# Point mutations in a minibinder against a PAAR motif protein

The target was a PAAR motif protein from Cyanobacteriota.

Target sequence: MGKPAARKGDLVVTSCTHQVQGQPPAPAPPIVAPMPIPFQGKFEQKLSKKVKIGGKLVALKGSQGKTQAHPPIPPPGTSPIKFVKEPNKTAEITKGSSSVKIEGKPVARIGDPVKTCSELPPPHGTVTPGPGKPTKVFIGG

Starting minibinder sequence: GVKEFPVTLIMDKDDNVTIGRLDIEYKEIDFDEEELIELVRNHPERKREGDYLIATMRMKVRQ

Computed backbone of the complex, before any changes:
């Protein structure tokens, strides 16, 4: 039994944790707190170069997706100053099939683990289906 | 020319096809759902295990 193949346009939808600096009302100094920052990425980078499943390029271990809006939500009662460490706004699939490889890399599936720019230890999410018709092509391993 | 590579395909009773084993490099190929179903159905040495059909074959692609 396998899991559906991950392909171009599949998603990760999760929440990152980032240290965010905020300014409380004067005369208090800036504070830093870990803040939840939404991450919604679409896998479109570092896909297979030539191999498709159902017309879409296959996602692999190492395939990447970028999130759009990822602002520094400040600690409560403060105005935003900055992320303490600027996030790279990128998700990467960290694991794939043990028996199905393309271009020297494990093929990724729906449900495979994803790391983001979150400051917590990975995994931070899983591959979820993008829009459109689900594939009937599964990947073992 | 034409290149071959080994693949194991497993089809369940609902025509869901699993690629069970594959290791290919930079080949231009599209694994089409209906084509994979037909490859399993028509494979002369396909094996039935319960509700599954299993076909180990050498697929051909133009390189």
């Amino acid at each position: 039994m396998g899991k559906p193949a991950a392909r171009k346009g599949d998603l990760v939808v999760t929440s990152c944790t980032h240290q965010v600096q905020g300014q409380p009302p004067a005369p208090a100094p800036p504070i830093v707190a870990p803040m939840p920052i939404p991450f919604q990425g679409k896998f479109e980078q570092k896909l297979s170069k030539k191999v498709k499943i159902g017309g879409k390029l296959v996602a692999l271990k190492g395939s990447q997706g970028k999130t759009q809006a990822h602002p520094p939500i400040p600690p409560p009662g403060t105005s935003p100053i900055k992320f303490v460490k600027e996030p790279n706004k990128t998700a990467e699939i960290t694991k794939g099939s043990s028996s199905v490889k393309i271009e020297g890399k494990p093929v990724a599936r729906i449900g495979d683990p994803v790391k983001t720019c979150s400051e917590l230890p990975p995994p931070h999410g899983t591959v979820t289906p993008g829009p459109g018709k689900p594939t009937k092509v599964f990947i073992g391993g | 020319g034409v290149k071959e590579f080994p693949v194991t395909l497993i089809m369940d009773k609902d025509d869901n096809v699993t690629i069970g084993r594959l290791d290919i490099e930079y080949k231009e190929i599209d694994f089409d759902e209906e084509e994979l179903i037909e490859l399993v159905r028509n494979h002369p040495e396909r094996k039935r295990e319960g509700d599954y059909l299993i076909a180990t074959m050498r697929m051909k692609v133009r390189q």

All structures and binding effects described here were predicted by computation, and none was tested in the laboratory.

## Mutant 1: p.Ile29Phe

The mutation p.Ile29Phe, in the binder's third strand, made binding less likely by the model. Isoleucine had rested against the target's Val51 while its backbone hydrogen-bonded to Lys52. Phenylalanine kept that bond and added a backbone bond to target Lys50, but lost the Val51 contact. Hydrophobic fit apparently mattered more here than extra strand pairing, and the starting design remained the parent sequence.

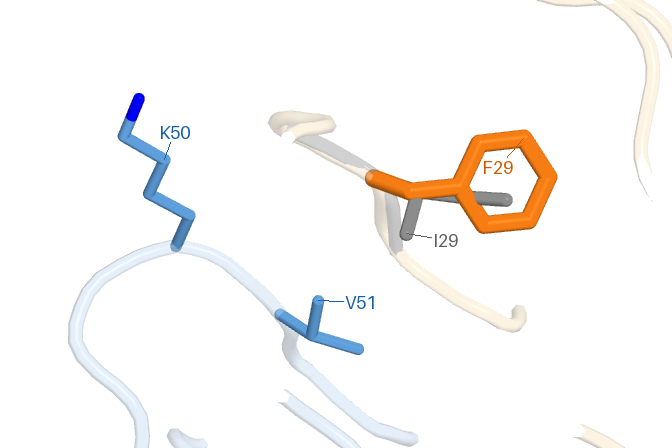
The p.Ile29Phe site, with the old side chain in gray, the new one in orange, and target Lys50 and Val51 in blue. Only one of the repeated predictions is pictured each time, with dashes for its possible hydrogen bonds; the description keeps to bonds found in a majority of the models.

## Mutant 2: p.Arg21His

With p.Arg21His in the second strand, the model judged the design more likely to bind. Arginine and histidine each only grazed the target's Ser99 and Val100, so the contacts offered no explanation for the gain. His21 was carried forward in the new parent sequence.

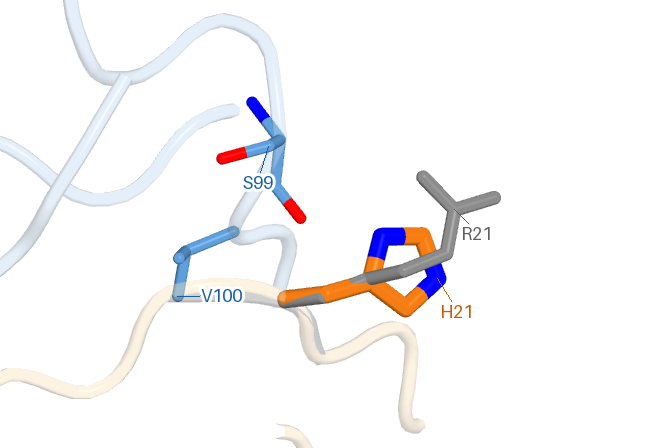
The p.Arg21His mutation beside target Ser99 and Val100.

## Mutant 3: p.Glu33Asp

Introducing p.Glu33Asp into the first helix left the predicted likelihood of binding about the same. Aspartate retained the negative charge on a shorter side chain and, like glutamate, lay against target Lys136. Elsewhere, binder Glu28 lost its contact with target Lys50. The mutation was not kept at this step.

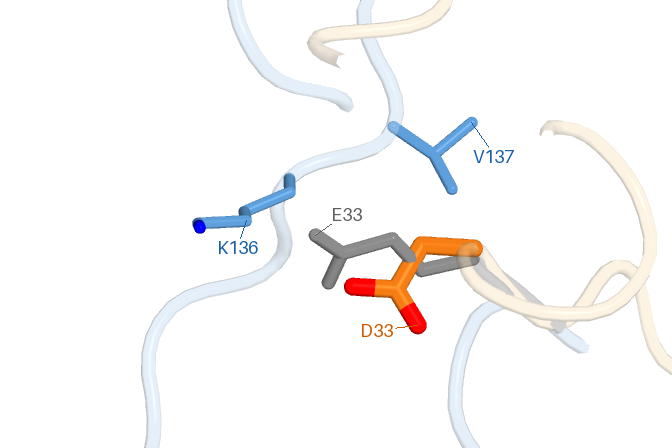
The p.Glu33Asp mutation with target Lys136 and Val137.

## Mutant 4: p.Ile29Phe alongside His21

Applied to the parent sequence containing His21, p.Ile29Phe gave a mutant that the model found far less likely to bind. Once more, the residue traded its packing against target Val51 for a backbone hydrogen bond to target Lys50. A flat, bulky ring probably could not meet the valine as the compact, branched isoleucine had. Ile29 stayed.

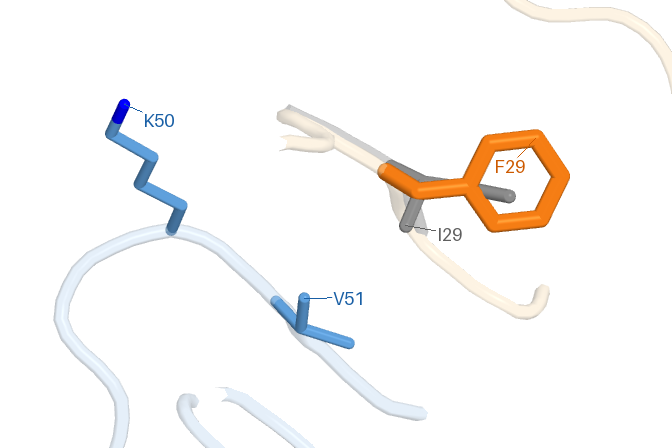
The p.Ile29Phe mutation near target Lys50 and Val51.

## Mutant 5: p.Leu22Val

Shortening a second-strand side chain through p.Leu22Val made predicted binding much less likely. Valine preserved leucine's contact with target Val100 and its backbone bonds to Ser99 and Lys101. Nearby, however, binder Thr18 parted from target Ile139, binder Ile19 from target Val100, and binder Gly20 from target Ser99. The smaller residue may have changed how the whole strand sat, at a cost that new hydrogen bonds elsewhere did not repay. Leu22 was retained.

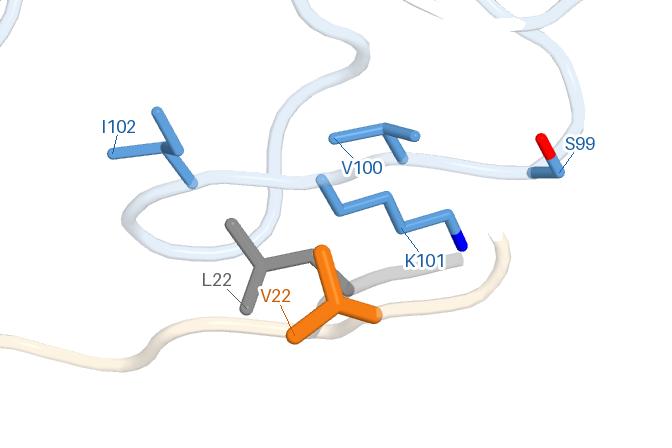
The p.Leu22Val mutation opposite target Ser99, Val100, Lys101 and Ile102.

## Mutant 6: p.Asp23Val

The second-strand mutant p.Asp23Val was less likely to bind, according to the model. Either side chain made only marginal contact with target Lys101. Removing a negative charge near that lysine might have weakened a longer-range attraction, although the contacts themselves showed no cause. The parent sequence was unchanged.

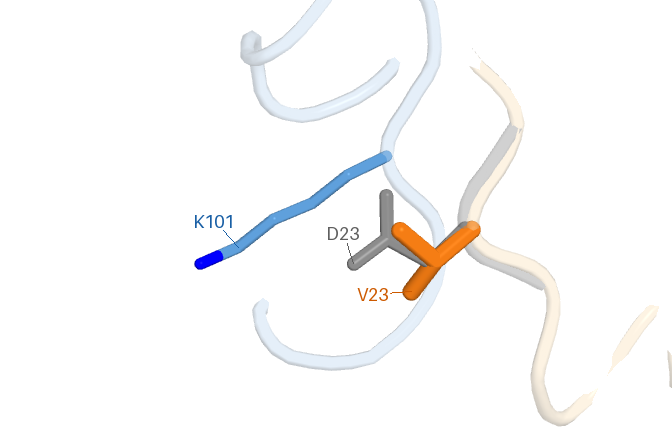
The p.Asp23Val mutation next to target Lys101.

## Mutant 7: p.Ile19Lys

After p.Ile19Lys, also in the second strand, binding became far less likely in the model. Isoleucine had nestled among the target's Val100, Val137 and Ile139, with backbone hydrogen bonds to Phe138 and Gly140. The mutant could not be placed reliably on the target, so its contacts were unknown. Burying a charge among nonpolar side chains is costly, which plausibly explained the result. Lysine was not adopted.

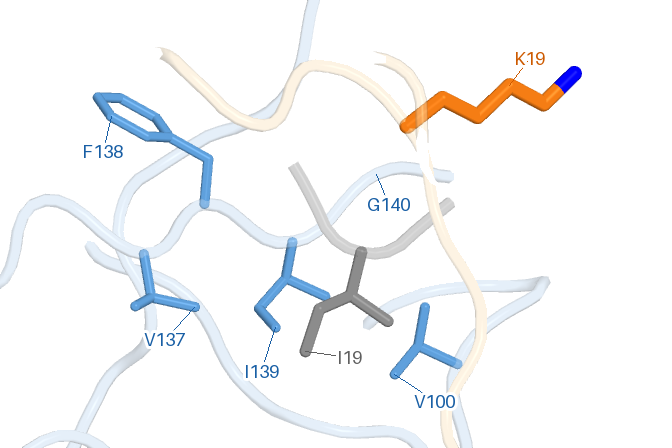
The p.Ile19Lys mutant laid onto the parent's pose, with target Val100, Val137, Phe138, Ile139 and Gly140.

## Mutant 8: p.Ile19Met

At the same position, p.Ile19Met lowered the modeled likelihood of binding. Methionine held the backbone bonds to target Phe138 and Gly140 but gave up the packing against Val100, Val137 and Ile139. The binder's Ile24 and Ile29 also lost touch with target Val51. Being nonpolar was seemingly not enough, as a flexible, unbranched chain did not reproduce the fit of isoleucine. Ile19 remained.

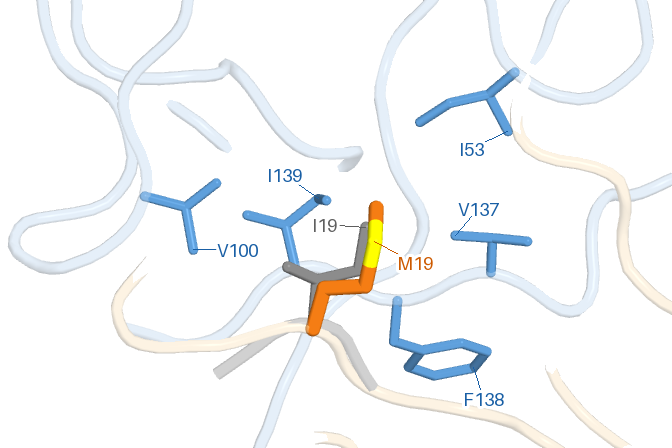
The p.Ile19Met mutation with target Ile53, Val100, Val137, Phe138 and Ile139.

## Mutant 9: p.Asp30Asn

The model rated p.Asp30Asn, in the third strand, less likely to bind than the parent sequence. Both residues leaned on target Lys52 and hydrogen-bonded to the target backbone at Gly54 and Gly55. Because asparagine is close to aspartate in shape but neutral, the loss of charge beside the lysine was a possible cause. Asp30 was kept.

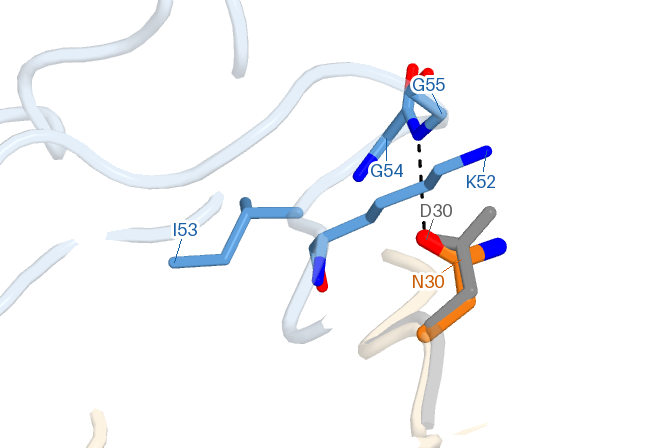
The p.Asp30Asn mutation along target Lys52, Ile53, Gly54 and Gly55.

## Mutant 10: p.Leu22Phe

Enlarging a second-strand side chain through p.Leu22Phe left the design far less likely to bind, by the model. The ring reached target Ile102 as well as Val100, but the backbone bond to target Ser99 disappeared. Although hydrogen bonds formed elsewhere, binder Thr18 lost target Ile139 and binder Ile24 lost target Val51. Together with the valine mutant, this suggested that either a smaller or a larger residue disturbed neighboring contacts. Leucine stayed in place.

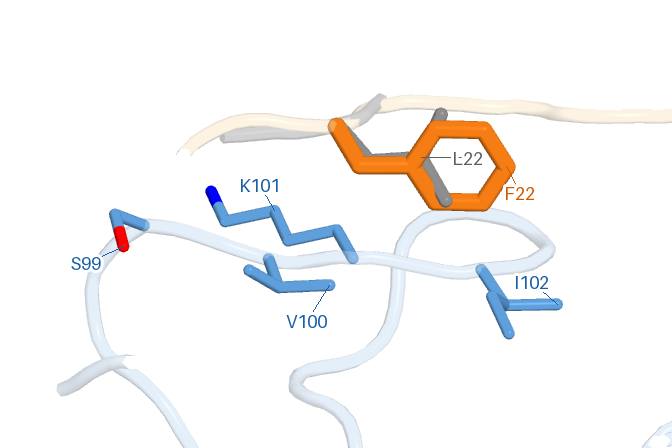
The p.Leu22Phe mutation with target Ser99, Val100, Lys101 and Ile102.

## Mutant 11: p.Asp12Leu

In the first strand, p.Asp12Leu reduced the predicted chance of binding. Aspartate had just brushed target Met1, and leucine found no consistent partner on the target. Binder Val17 gained a contact with target Val137, and binder Glu33 a salt bridge with target Lys133, so the interface changes did not account for the decline. The mutation was dropped.

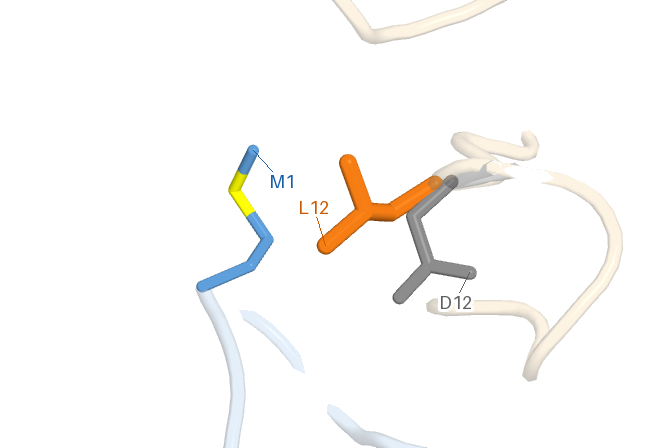
The p.Asp12Leu mutation and target Met1.

## Mutant 12: p.Phe31Tyr

Adding a hydroxyl group through p.Phe31Tyr, in the third strand, made the design much less likely to bind in the model. Phenylalanine had lain against the target's Val51 and Ile53, with backbone bonds to Lys52 and Gly54. No dependable bound arrangement emerged for tyrosine. Its hydroxyl may have lacked room or a hydrogen-bonding partner in this nonpolar patch. The parent sequence kept Phe31.

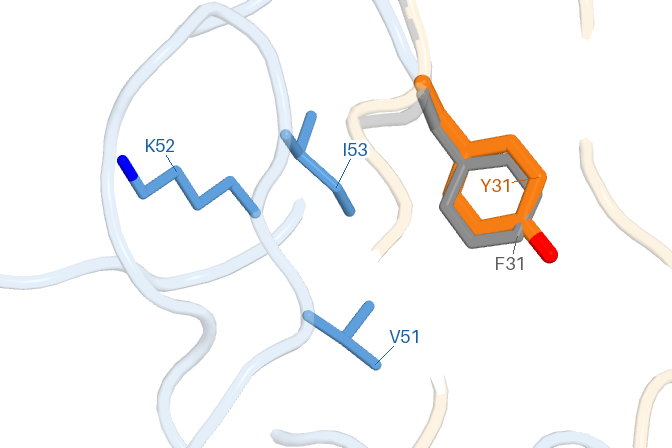
The p.Phe31Tyr mutation with target Val51, Lys52 and Ile53.

## Mutant 13: p.Thr18Ile

Binding was computed to be less likely with p.Thr18Ile in the second strand. Threonine and isoleucine, which both branch close to the backbone, touched the same target residues: Met1, Phe138 and Ile139. The more hydrophobic residue thus gained no new partner, and the reason for the decline remained unclear. Thr18 was retained.

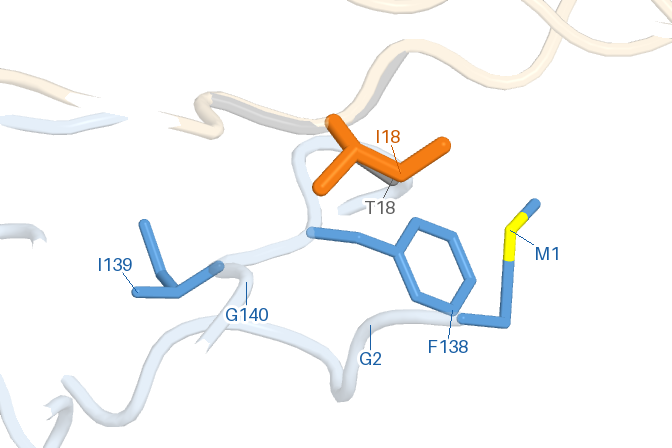
The p.Thr18Ile mutation near target Met1, Gly2, Phe138, Ile139 and Gly140.

## Mutant 14: p.Ile29Asn

The third-strand mutation p.Ile29Asn sharply lowered the predicted likelihood of binding. Asparagine maintained the backbone bond to target Lys52, but its polar amide did not replace the packing of isoleucine against target Val51. Phenylalanine had lost that same contact, strengthening the inference that this position needed a close aliphatic fit to the valine. The parent sequence stood.

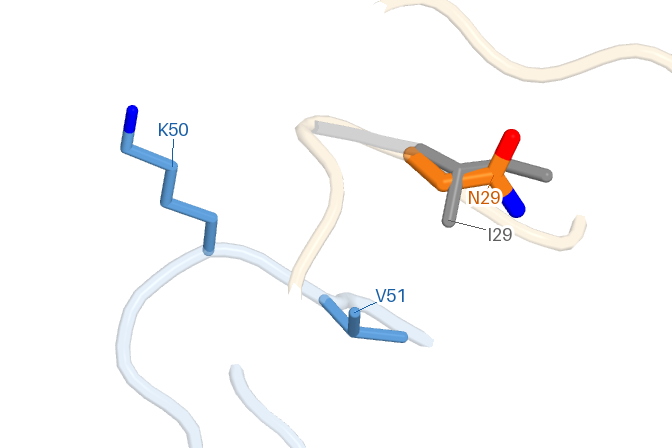
The p.Ile29Asn mutation beside target Lys50 and Val51.

## Mutant 15: p.Tyr26Leu

With p.Tyr26Leu, in the loop between the second and third strands, the model found binding about as likely as before. Tyrosine had rested on target Lys50 and hydrogen-bonded to it, whereas leucine touched target Lys49 and Glu103. One set of contacts may simply have offset the other. Tyr26 stayed in the parent sequence.

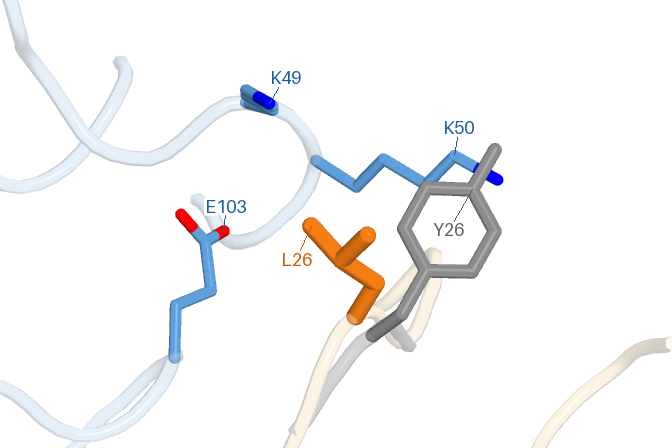
The p.Tyr26Leu mutation with target Lys49, Lys50 and Glu103.

## Mutant 16: p.Lys27Gly

Removing a side chain from the same loop through p.Lys27Gly made the design more likely to bind, by the model. Neither residue had more than a glancing contact with target Lys50 and Val51, and binder Ile24 actually lost its packing against target Val51 and Ile102. The contacts therefore did not explain the gain. Glycine may have eased the turn, or losing a positive charge may have reduced repulsion from this lysine-rich stretch of the target. Gly27 joined His21 in the parent sequence.

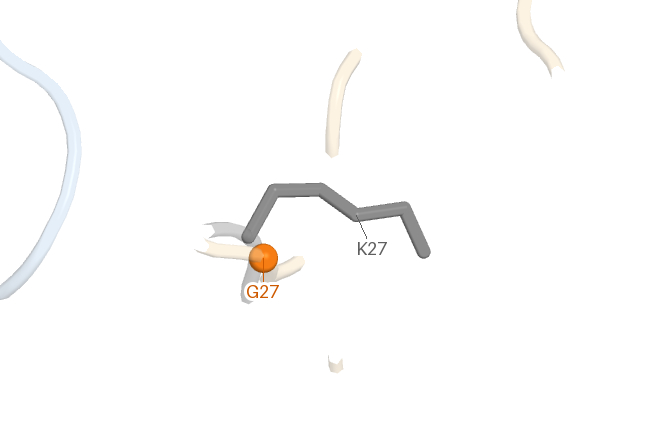
The p.Lys27Gly mutation, with no target residue close enough to be drawn.

## Mutant 17: p.Glu33Asp alongside His21 and Gly27

On the parent sequence containing His21 and Gly27, p.Glu33Asp raised the modeled likelihood of binding. Glutamate had touched target Lys136 and Val137 and hydrogen-bonded to the Lys136 backbone. Aspartate kept the Lys136 interactions and exchanged the Val137 contact for packing and a hydrogen bond with target Thr135. That bond had not appeared when the same mutation made no difference earlier, so the benefit may have depended on the surrounding sequence positioning the shorter side chain. Asp33 was carried forward.

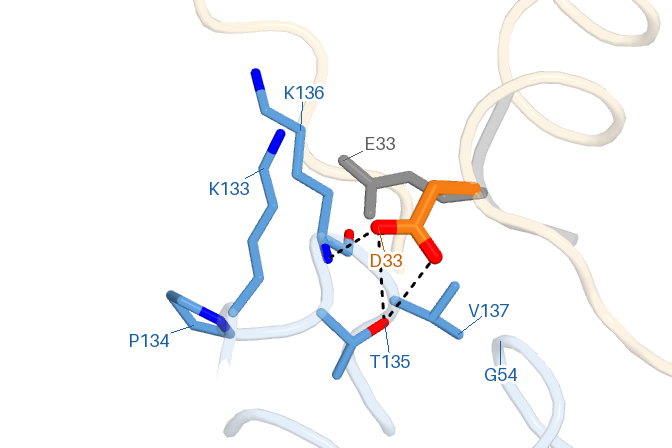
The p.Glu33Asp mutation with target Gly54, Lys133, Pro134, Thr135, Lys136 and Val137.

## Mutant 18: p.Ile24Trp

The second-strand mutant p.Ile24Trp came out less likely to bind in the model. Tryptophan kept the backbone bonds to target Lys101 and Glu103 and restored packing against target Val51 and Ile102, while binder Ile29 gained a backbone bond to target Lys50. These gains left the decline unexplained, though accommodating the large ring may have introduced strain. The mutation was set aside.

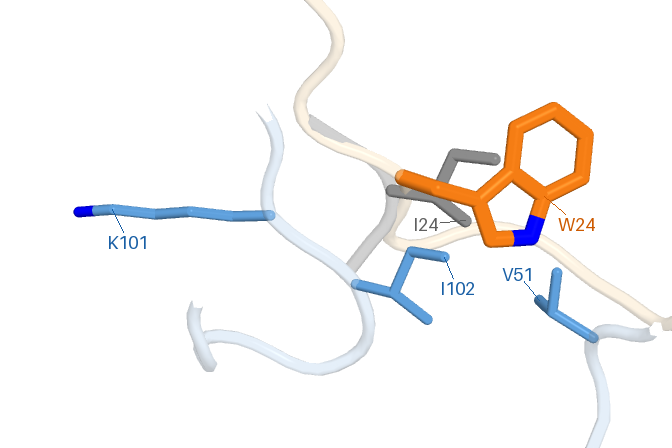
The p.Ile24Trp mutation near target Val51, Lys101 and Ile102.

## The resulting design

The best design combined p.Arg21His, p.Lys27Gly and p.Glu33Asp. By the model, it was far more likely to bind than the starting design, and its interface was predicted with confidence.

Final minibinder sequence: GVKEFPVTLIMDKDDNVTIGHLDIEYGEIDFDDEELIELVRNHPERKREGDYLIATMRMKVRQ

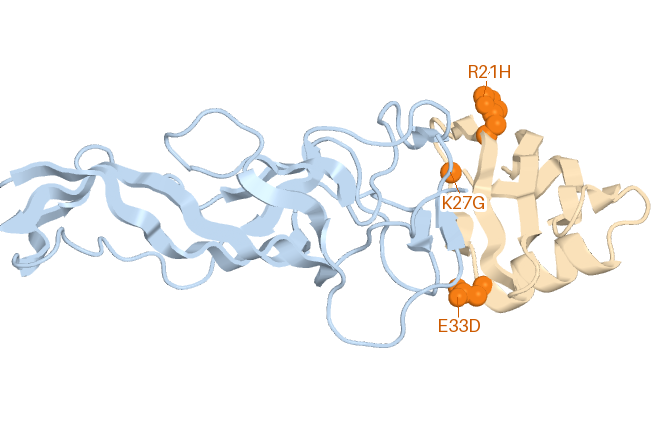
The whole final complex, with the target in pale blue, the binder in pale orange, and the side chains of binder His21, Gly27 and Asp33 as orange spheres.

## What the predictions favored against this target

The predictions favored a binder whose strands paired with the target's backbone. In the second strand, binder Val17 and Ile19 bonded along the target segment from Lys136 to Gly140, and binder Leu22 and Ile24 along the segment from Ser99 to Glu103. In the third strand, binder Ile29 and Phe31 bonded to the target at Lys52 and Gly54.

Closely fitted hydrophobic side chains appeared to carry this interface. The model preferred the branched Ile19 against target Val100, Val137 and Ile139, the medium-sized Leu22 against target Val100, Ile29 against target Val51, and the plain aromatic ring of Phe31 against target Val51 and Ile53. Around that core, it favored an acidic binder Asp30 beside target Lys52 and, in the final background, a short Asp33 reaching target Thr135. Binder His21 and Gly27 also helped, for less evident reasons.

The predictions argued against putting charged or polar groups in the hydrophobic core, reshaping its side chains, or adding bulky rings at binder positions 22, 24 and 29. They also disfavored the hydrophobic replacements tried for binder Asp12, Thr18 and Asp23. Preserving the fit of the core was a better guide to predicted binding than adding contacts.